User: Which surface of the target, a YhcG N-terminal domain-containing protein from Paraburkholderia, does this minibinder cover?

Target: MTDLLPNSPDYALWLTSLKLRVEQARQRAALSVNRELIGLYWQIGHDILERQERQGWGAKVIDRLASDLKAAFPDMRSFSPRNLKYMRAFAEA

Starting binder: SLKEEYFEVMTEFREKFGRNLNSMKERHGMGDVVDFMLMIIASLGDYGKVLKARLLAHEKMQAIRADPESYSVDELFDVILEVIQQ

Modelled complex:
Amino acid sequence: MTDLLPNSPDYALWLTSLKLRVEQARQRAALSVNRELIGLYWQIGHDILERQERQGWGAKVIDRLASDLKAAFPDMRSFSPRNLKYMRAFAEA
Amino acid sequence: SLKEEYFEVMTEFREKFGRNLNSMKERHGMGDVVDFMLMIIASLGDYGKVLKARLLAHEKMQAIRADPESYSVDELFDVILEVIQQ
């Protein structure tokens, strides 16, 4: 039977604080990646808009793009046809 | 703090893309702006999904979703930032 050396209240308080700091750092890292994704969403919307308006891409391009992006990036849930239409509307300004 | 980071991200988004959101409201309606912002919030990491759930439960957000065209983009952001600060 092995007891961990630090059973004092001081260790428990420090450990609670450390766990909180670790979790906050992990969430900040994830948030920084998502900050980059907002800019990407604008660019995707802009590219769709330009190609539909200037290069004659058909109405079904959004469905095709959603399918291709989901296949390429299965861990990203933002690439539904509905969300791509929102990204296009967002960039339309 | 983490709340401050989410507050800064949403404030930066508002400043950078406020014109885009107002244009989106004019062209597509405020309902679409609300739905788009919920998508953005849910994309902000694991805590973003928690923020979306808290926002959907918030009384002011429920009022906005019931009659979106009665509210401005600025009023939507006021609720979002309030929920972040809770």
């Amino acid at each position: 039977m092995t007891d961990l050396l630090p059973n004092s209240p001081d260790y428990a308080l420090w450990l609670t604080s450390l766990k909180l700091r670790v979790e906050q750092a992990r969430q900040r890292a994830a948030l920084s990646v998502n900050r980059e994704l907002i800019g990407l969403y604008w660019q995707i919307g802009h590219d769709i808009l330009e190609r539909q308006e200037r290069q004659g891409w058909g109405a079904k391009v959004i469905d095709r793009l959603a399918s291709d992006l989901k296949a390429a990036f299965p861990d990203m849930r933002s690439f539904s046809p509905r969300n791509l239409k929102y990204m296009r509307a967002f960039a339309e300004a | 703090s983490l709340k401050e980071e989410y507050f800064e991200v949403m404030t930066e988004f508002r400043e950078k893309f406020g014109r885009n959101l107002n244009s989106m409201k004019e062209r597509h309606g405020m309902g679409d702006v609300v739905d788009f912002m919920l998508m953005i919030i849910a994309s902000l990491g694991d805590y973003g999904k928690v923020l979306k759930a808290r926002l959907l439960a918030h009384e002011k957000m429920q009022a906005i979703r019931a009659d979106p065209e009665s509210y401005s983009v600025d009023e939507l952001f006021d609720v979002i930032l309030e929920v972040i600060q809770q």

Reply: It covers a mostly helical face, with a greasy middle formed by target Leu31, Ile38, Tyr41, Trp42, Tyr86 and Phe90, and charged residues such as Arg35 and Glu92 around it. The binder meets it with its first two helices. All structures and binding outcomes here are model predictions, not assay measurements.

User: What does p.Glu5Gln+p.Leu21Phe do to the binder in the first round?

Reply: The pair is predicted to be beneficial. In helix 1, position 5 loses its charge and shifts from target Arg28 to Leu31. Phe21 meets target Phe90 as leucine did, perhaps fitting better ring against ring. Binder Ser43 also gains a hydrogen bond to target Tyr41. Neither edit can be credited alone, and both carry forward.

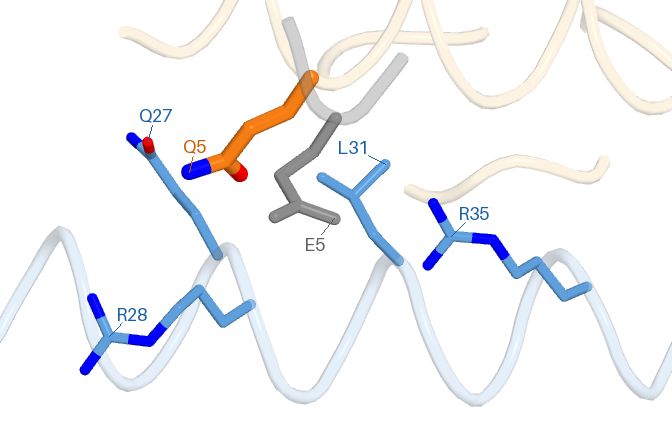
The p.Glu5Gln edit near target Gln27, Arg28, Leu31 and Arg35, with the old side chain gray, the new one orange and target residues blue. Throughout, dashed lines are the polar contacts of just the one model drawn; the text goes by what most predictions agree on, which may be fewer bonds.

User: What about adding p.Phe13Met?

Reply: That is a predicted gain, and it joins the best design so far. In helix 1, phenylalanine touched target Ile38 and Phe90, while methionine keeps only Ile38. A flexible chain may fit more comfortably here, though the contacts alone don't explain the gain.

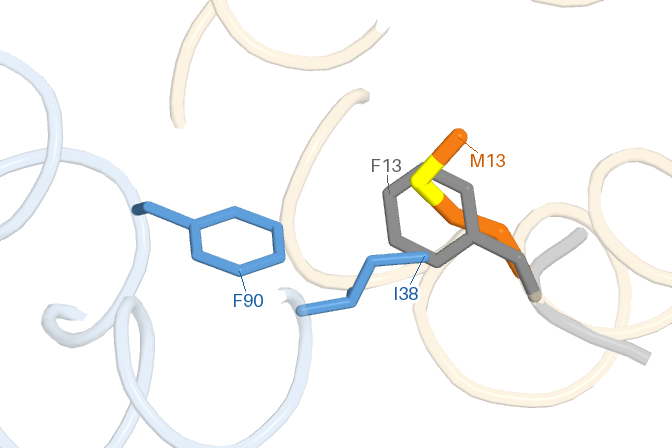
The p.Phe13Met edit with target Ile38 and Phe90.

User: And p.Ser43Gly, in helix 2?

Reply: The binder is less likely to bind, by the model, so serine stays. Its hydrogen bond to target Tyr41 gives way to a backbone bond to target Asn34. The missing hydroxyl probably matters, and glycine also tends to destabilize helices.

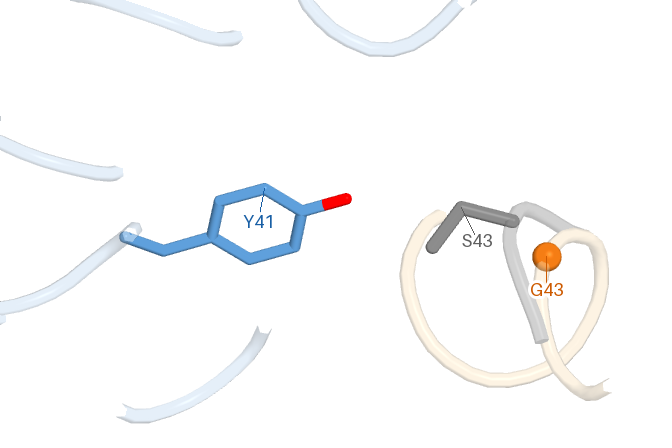
The p.Ser43Gly edit beside target Tyr41.

User: How does p.Gln5Lys+p.Phe17Ile+p.His28Val fare?

Reply: It is a predicted loss and is dropped. All three sit in helix 1. Lys5 leaves target Leu31, and Val28 loses histidine's hydrogen bond to target Glu92. Phe17 spanned target Ile38, Trp42 and Phe90, but isoleucine reaches only Phe90, suggesting that this hollow suits a large ring. The edits' separate costs are unknown.

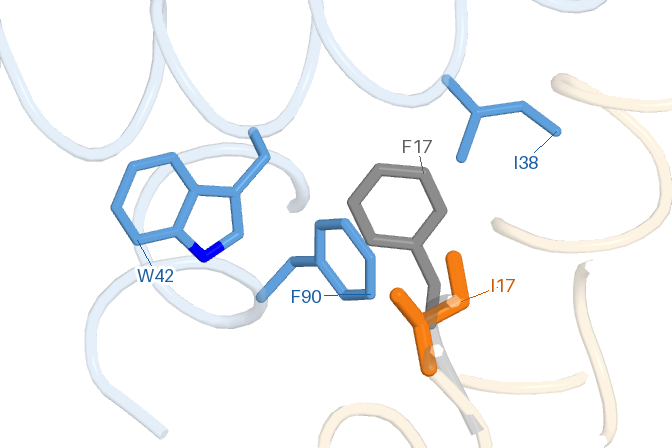
The p.Phe17Ile edit with target Ile38, Trp42 and Phe90.

User: What happens with p.Gln5Trp+p.Ser23Ile+p.Ile40Phe?

Reply: The predicted loss is large, and the edits are discarded. The original residues lay against target Leu31, Ala93 and Tyr41, respectively. Each replacement is bulkier, so crowding is plausible, but the model cannot place this binder reliably enough to show new contacts.

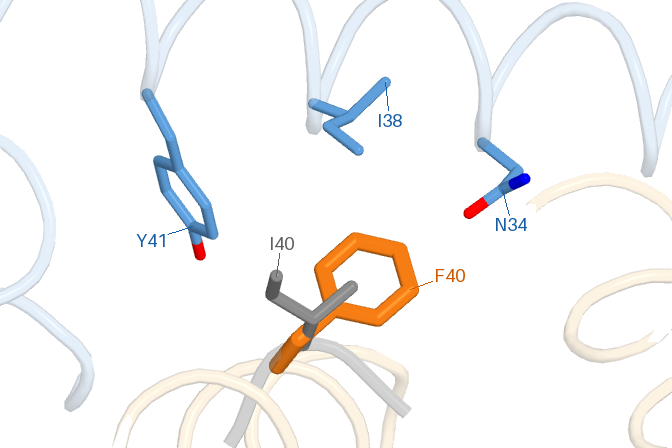
The p.Ile40Phe edit with target Asn34, Ile38 and Tyr41.

User: And p.Phe36Arg+p.Ile40Val, both in helix 2?

Reply: They are predicted to be strongly deleterious, leaving the binder's position uncertain, and neither is kept. Phe36 nestled among target Tyr86, Met87 and Phe90, where a charge would probably be costly to bury. Valine also offers target Tyr41 less surface than Ile40 did.

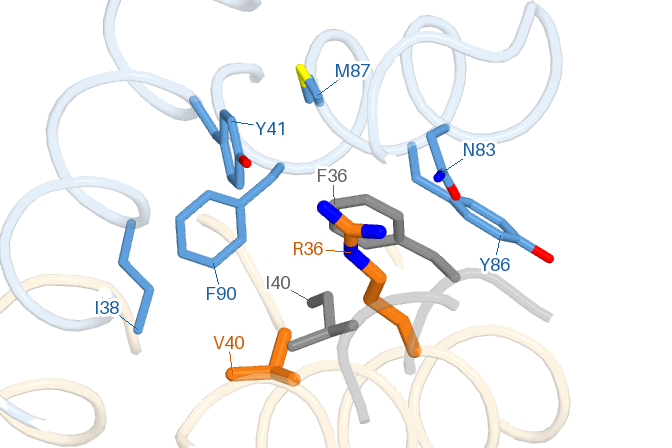
The p.Phe36Arg+p.Ile40Val edits with target Ile38, Tyr41, Tyr86, Met87 and Phe90.

User: What does p.Glu8Ser+p.Phe21His do?

Reply: By the model, it makes binding less likely, so the best design so far stands. In helix 1, Glu8's salt bridge to target Arg35 becomes a hydrogen bond from serine. His21 still meets target Phe90, but with a more polar ring. Either change could be responsible.

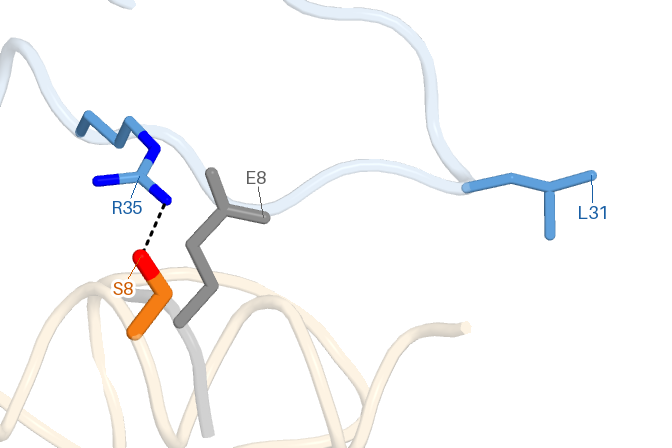
The p.Glu8Ser edit near target Leu31 and Arg35.

User: How about p.Asn20Val+p.Met39Tyr?

Reply: This round brings a large predicted loss and is set aside. Val20, in helix 1, cannot make asparagine's hydrogen bond to the backbone of target Phe90. Tyr39, in helix 2, keeps methionine's contacts, reaches target Met87 and adds hydrogen bonds to target Tyr41 and Ser78. Yet binder Phe17 loses target Trp42 and binder Met24 loses target Tyr86, so the larger ring may be displacing the binder.

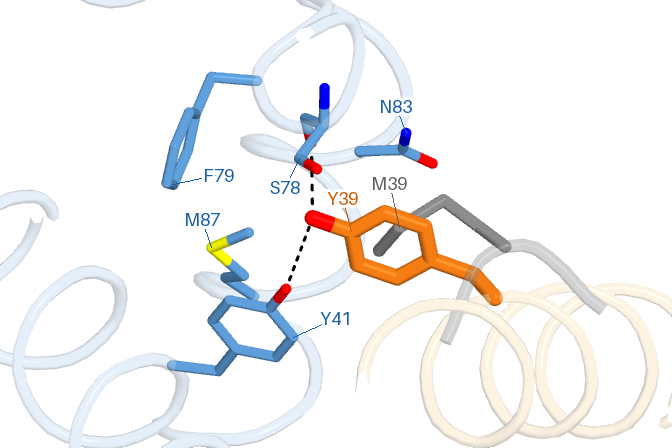
The p.Met39Tyr edit among target Tyr41, Ser78, Phe79, Asn83 and Met87.

User: What comes of p.Asn20Thr+p.Asp35Glu+p.Leu56Lys?

Reply: The binder is far less likely to bind, by the model, and the edits are dropped. No dependable arrangement emerges, so explanations are guesses. Threonine puts a branched side chain by target Phe90. Asp35, in helix 2, formed a salt bridge with target Arg82 and a hydrogen bond with target Tyr86, which longer glutamate may miss. Leu56, in helix 3, had no lasting target contact, so lysine might disturb the binder's own fold.

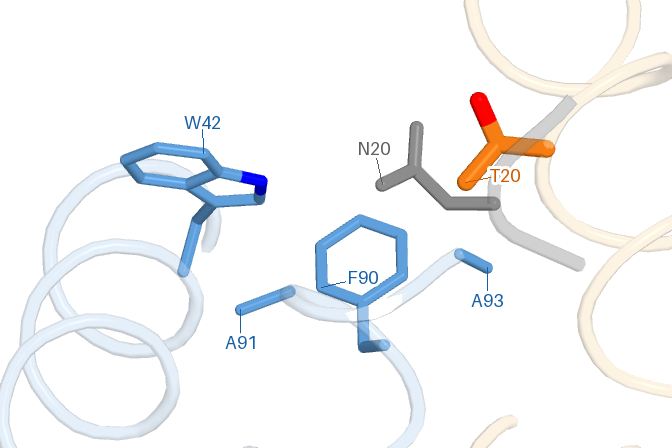
The p.Asn20Thr edit near target Trp42, Phe90, Ala91 and Ala93.

User: And p.His28Arg+p.Leu44Met?

Reply: The pair is predicted to be deleterious and is not retained. Arg28 lies against target Tyr86 and Ala89 but lacks histidine's hydrogen bond to Glu92, despite its complementary charge. In helix 2, Met44 keeps leucine's contact with target Asn34 but loses Ile38. The bond between binder Ser43 and target Tyr41 also goes, which may contribute.

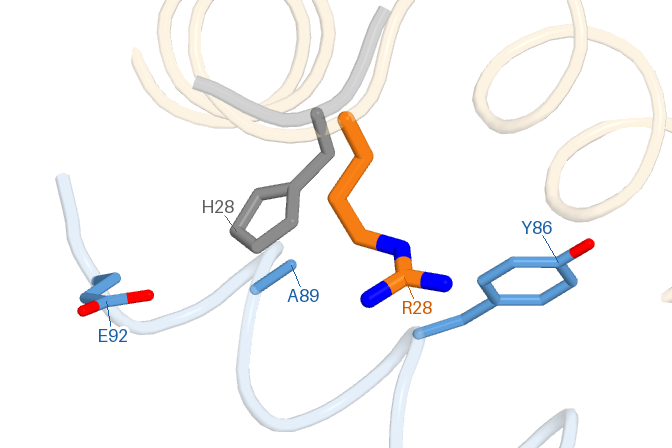
The p.His28Arg edit with target Tyr86, Ala89 and Glu92.

User: Where does p.Glu12Ile+p.Met39Leu lead?

Reply: To a large predicted loss, so both are left behind. Isoleucine in helix 1 only grazes target Arg35, where glutamate made a salt bridge. Leu39 keeps target Ser78 and Asn83 but no longer reaches Tyr41. Both the charge and methionine's reach may matter.

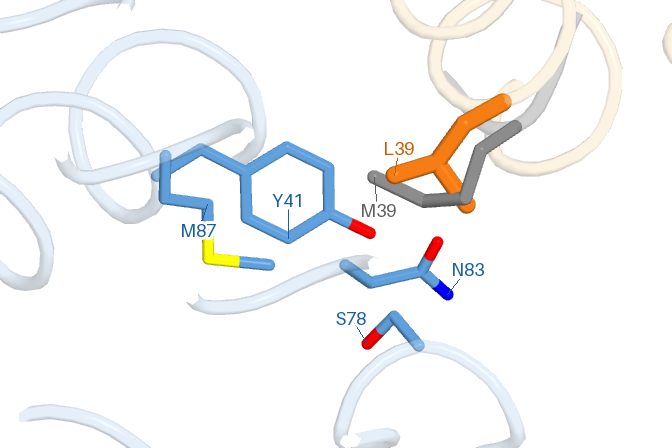
The p.Met39Leu edit with target Tyr41, Ser78, Asn83 and Met87.

User: What about p.Arg27Gly alone?

Reply: It is predicted to be neutral, and the best design so far keeps arginine. Glycine gives up the salt bridge from helix 1 to target Glu92. That pair sits at the rim, where exposure to water may leave it worth little.

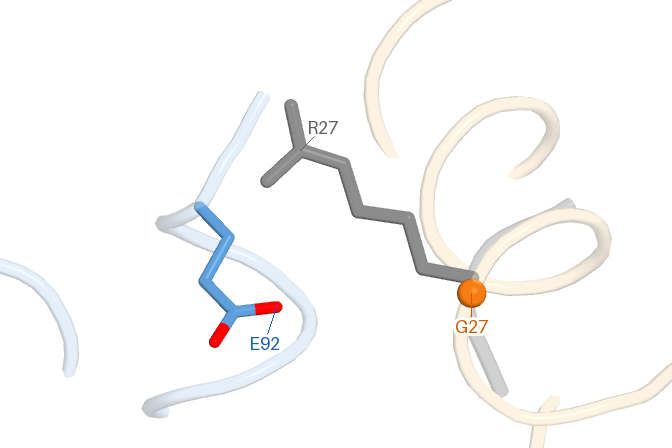
The p.Arg27Gly edit beside target Glu92.

User: And p.Met24His?

Reply: That is predicted to be strongly deleterious, so methionine remains. From helix 1 it rested on target Tyr86 and Ala89, whereas histidine trades Tyr86 for Phe90. With no other edit involved, this suggests that the spot wants a flexible, nonpolar chain.

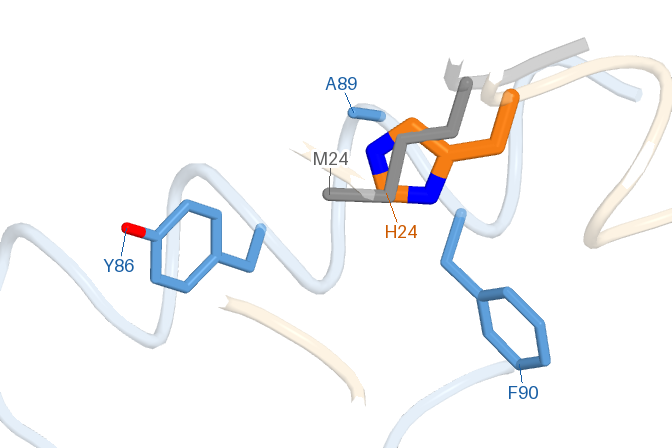
The p.Met24His edit with target Tyr86, Ala89 and Phe90.

User: How does p.Val9Ile+p.Asn20Ile+p.Gly45His turn out?

Reply: Binding becomes much less likely, by the model, and none is kept. Position 9, in helix 1, moves from target Leu31 to Val33 and Arg35. Ile20 loses the hydrogen bond to target Phe90. Loop residue Gly45 made a backbone bond to target Asn34, but histidine merely brushes Leu31. The turn may need glycine's flexibility, though no edit is isolated.

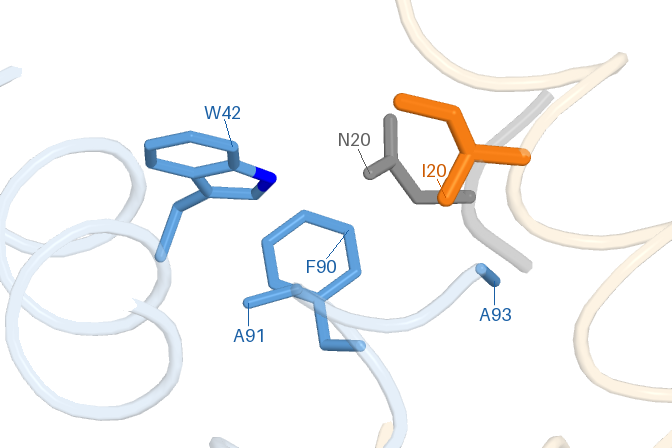
The p.Asn20Ile edit near target Trp42, Phe90, Ala91 and Ala93.

User: What does p.Glu8Leu+p.Phe21Glu give?

Reply: A large predicted loss, with no trustworthy placement of the binder, so it is discarded. Leucine cannot form Glu8's salt bridge with target Arg35, and Glu21 puts a charge where a ring met target Phe90. Both look like chemical mismatches.

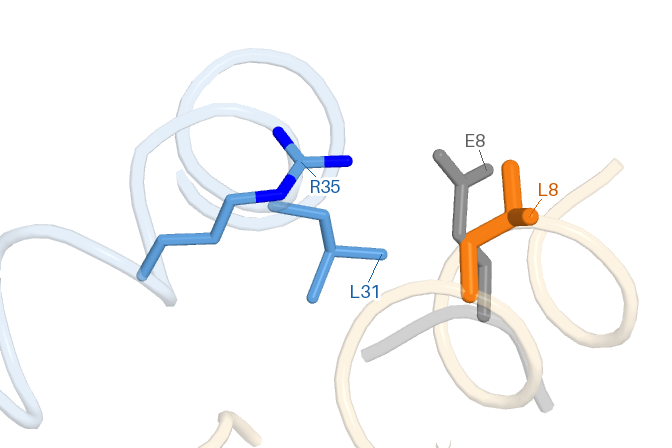
The p.Glu8Leu edit near target Leu31 and Arg35.

User: And p.Tyr6Ser+p.Asp35Tyr?

Reply: These are predicted to be highly deleterious and are dropped. Position 6, in helix 1, only skims the target before and after. Tyr35 rests against target Arg82 and Tyr86 without aspartate's salt bridge or hydrogen bond. Those lost bonds are a plausible cause, but Ser6 may contribute.

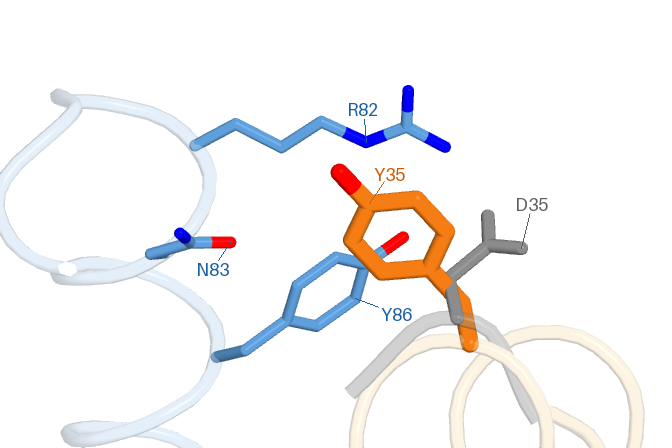
The p.Asp35Tyr edit with target Arg82, Asn83 and Tyr86.

User: What does p.Asn20Ser do by itself?

Reply: The prediction is essentially unchanged, and asparagine stays. Serine still touches target Phe90 but loses the backbone hydrogen bond and the contact with target Ala93. That bond therefore seems dispensable. The earlier losses with valine, threonine and isoleucine may reflect their branching, which suits helices poorly, or the accompanying edits.

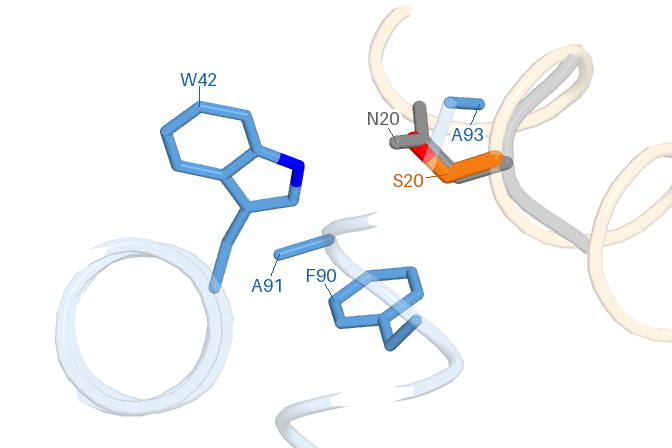
The p.Asn20Ser edit near target Trp42, Phe90, Ala91 and Ala93.

User: And p.Tyr6Leu?

Reply: It is a predicted loss, so tyrosine is retained. Tyrosine grazes target Asn34 and leucine grazes target Leu31, and such faint contacts don't explain the result. The ring may help support the binder's fold.

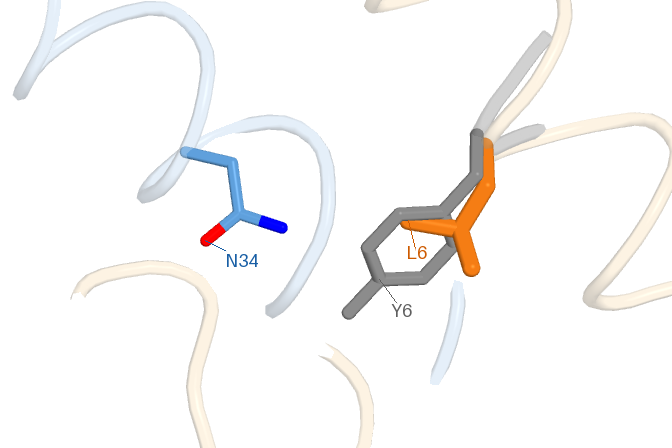
The p.Tyr6Leu edit near target Asn34.

User: How does p.Leu2Glu+p.Phe17Tyr+p.Gly31Leu fare?

Reply: The binder is more likely to bind, by the model, and all three carry forward. Tyr17 keeps phenylalanine's contacts with target Ile38, Trp42 and Phe90. Glu2 gives up a faint touch on target Gln27, and binder position 31 stays clear of the target, though leucine may steady helix 2. Binder Glu8, Ile40 and Leu44 gain contacts with target Leu31, Ile38 and Leu37, respectively. The credit cannot be divided.

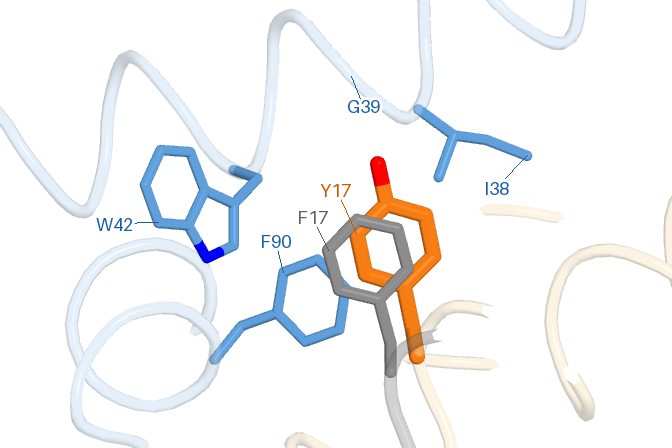
The p.Phe17Tyr edit with target Ile38, Gly39, Trp42 and Phe90.

User: Which design is best overall?

Reply: The one carrying p.Leu2Glu+p.Glu5Gln+p.Phe13Met+p.Phe17Tyr+p.Leu21Phe+p.Gly31Leu. By the model, it is far more likely to bind than the starting binder, and its interface is predicted with confidence.

Final binder: SEKEQYFEVMTEMREKYGRNFNSMKERHGMLDVVDFMLMIIASLGDYGKVLKARLLAHEKMQAIRADPESYSVDELFDVILEVIQQ

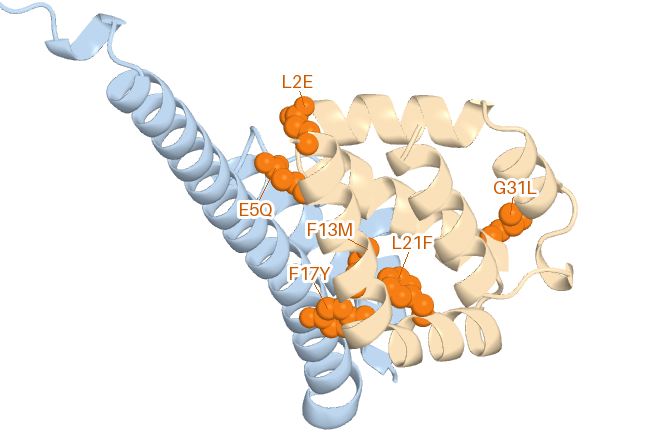
The final complex, with the target pale blue, the binder pale orange and side chains that differ from the start as orange spheres.

User: So what does this target want from a binder?

Reply: The predictions favor a nonpolar center, with aromatic rings at binder positions 17, 21 and 36 around target Phe90, and methionines at 13, against target Ile38, and 24, against target Tyr86. Around target Tyr41, they favor binder Met39, Ile40 and a hydrogen-bonding Ser43. At the edges, they favor binder Glu8 and Glu12 facing target Arg35, Asp35 facing target Arg82 and Tyr86, and His28 facing target Glu92. Binder Arg27 and the hydrogen bond from Asn20 appear optional.

Single edits argue against histidine at binder position 24, glycine at 43 and leucine at 6. Combined edits suggest, less firmly, avoiding charges in the greasy center, branching at 20, larger rings at 39 and 40, and the loss of the acidic residues that face the target's arginines.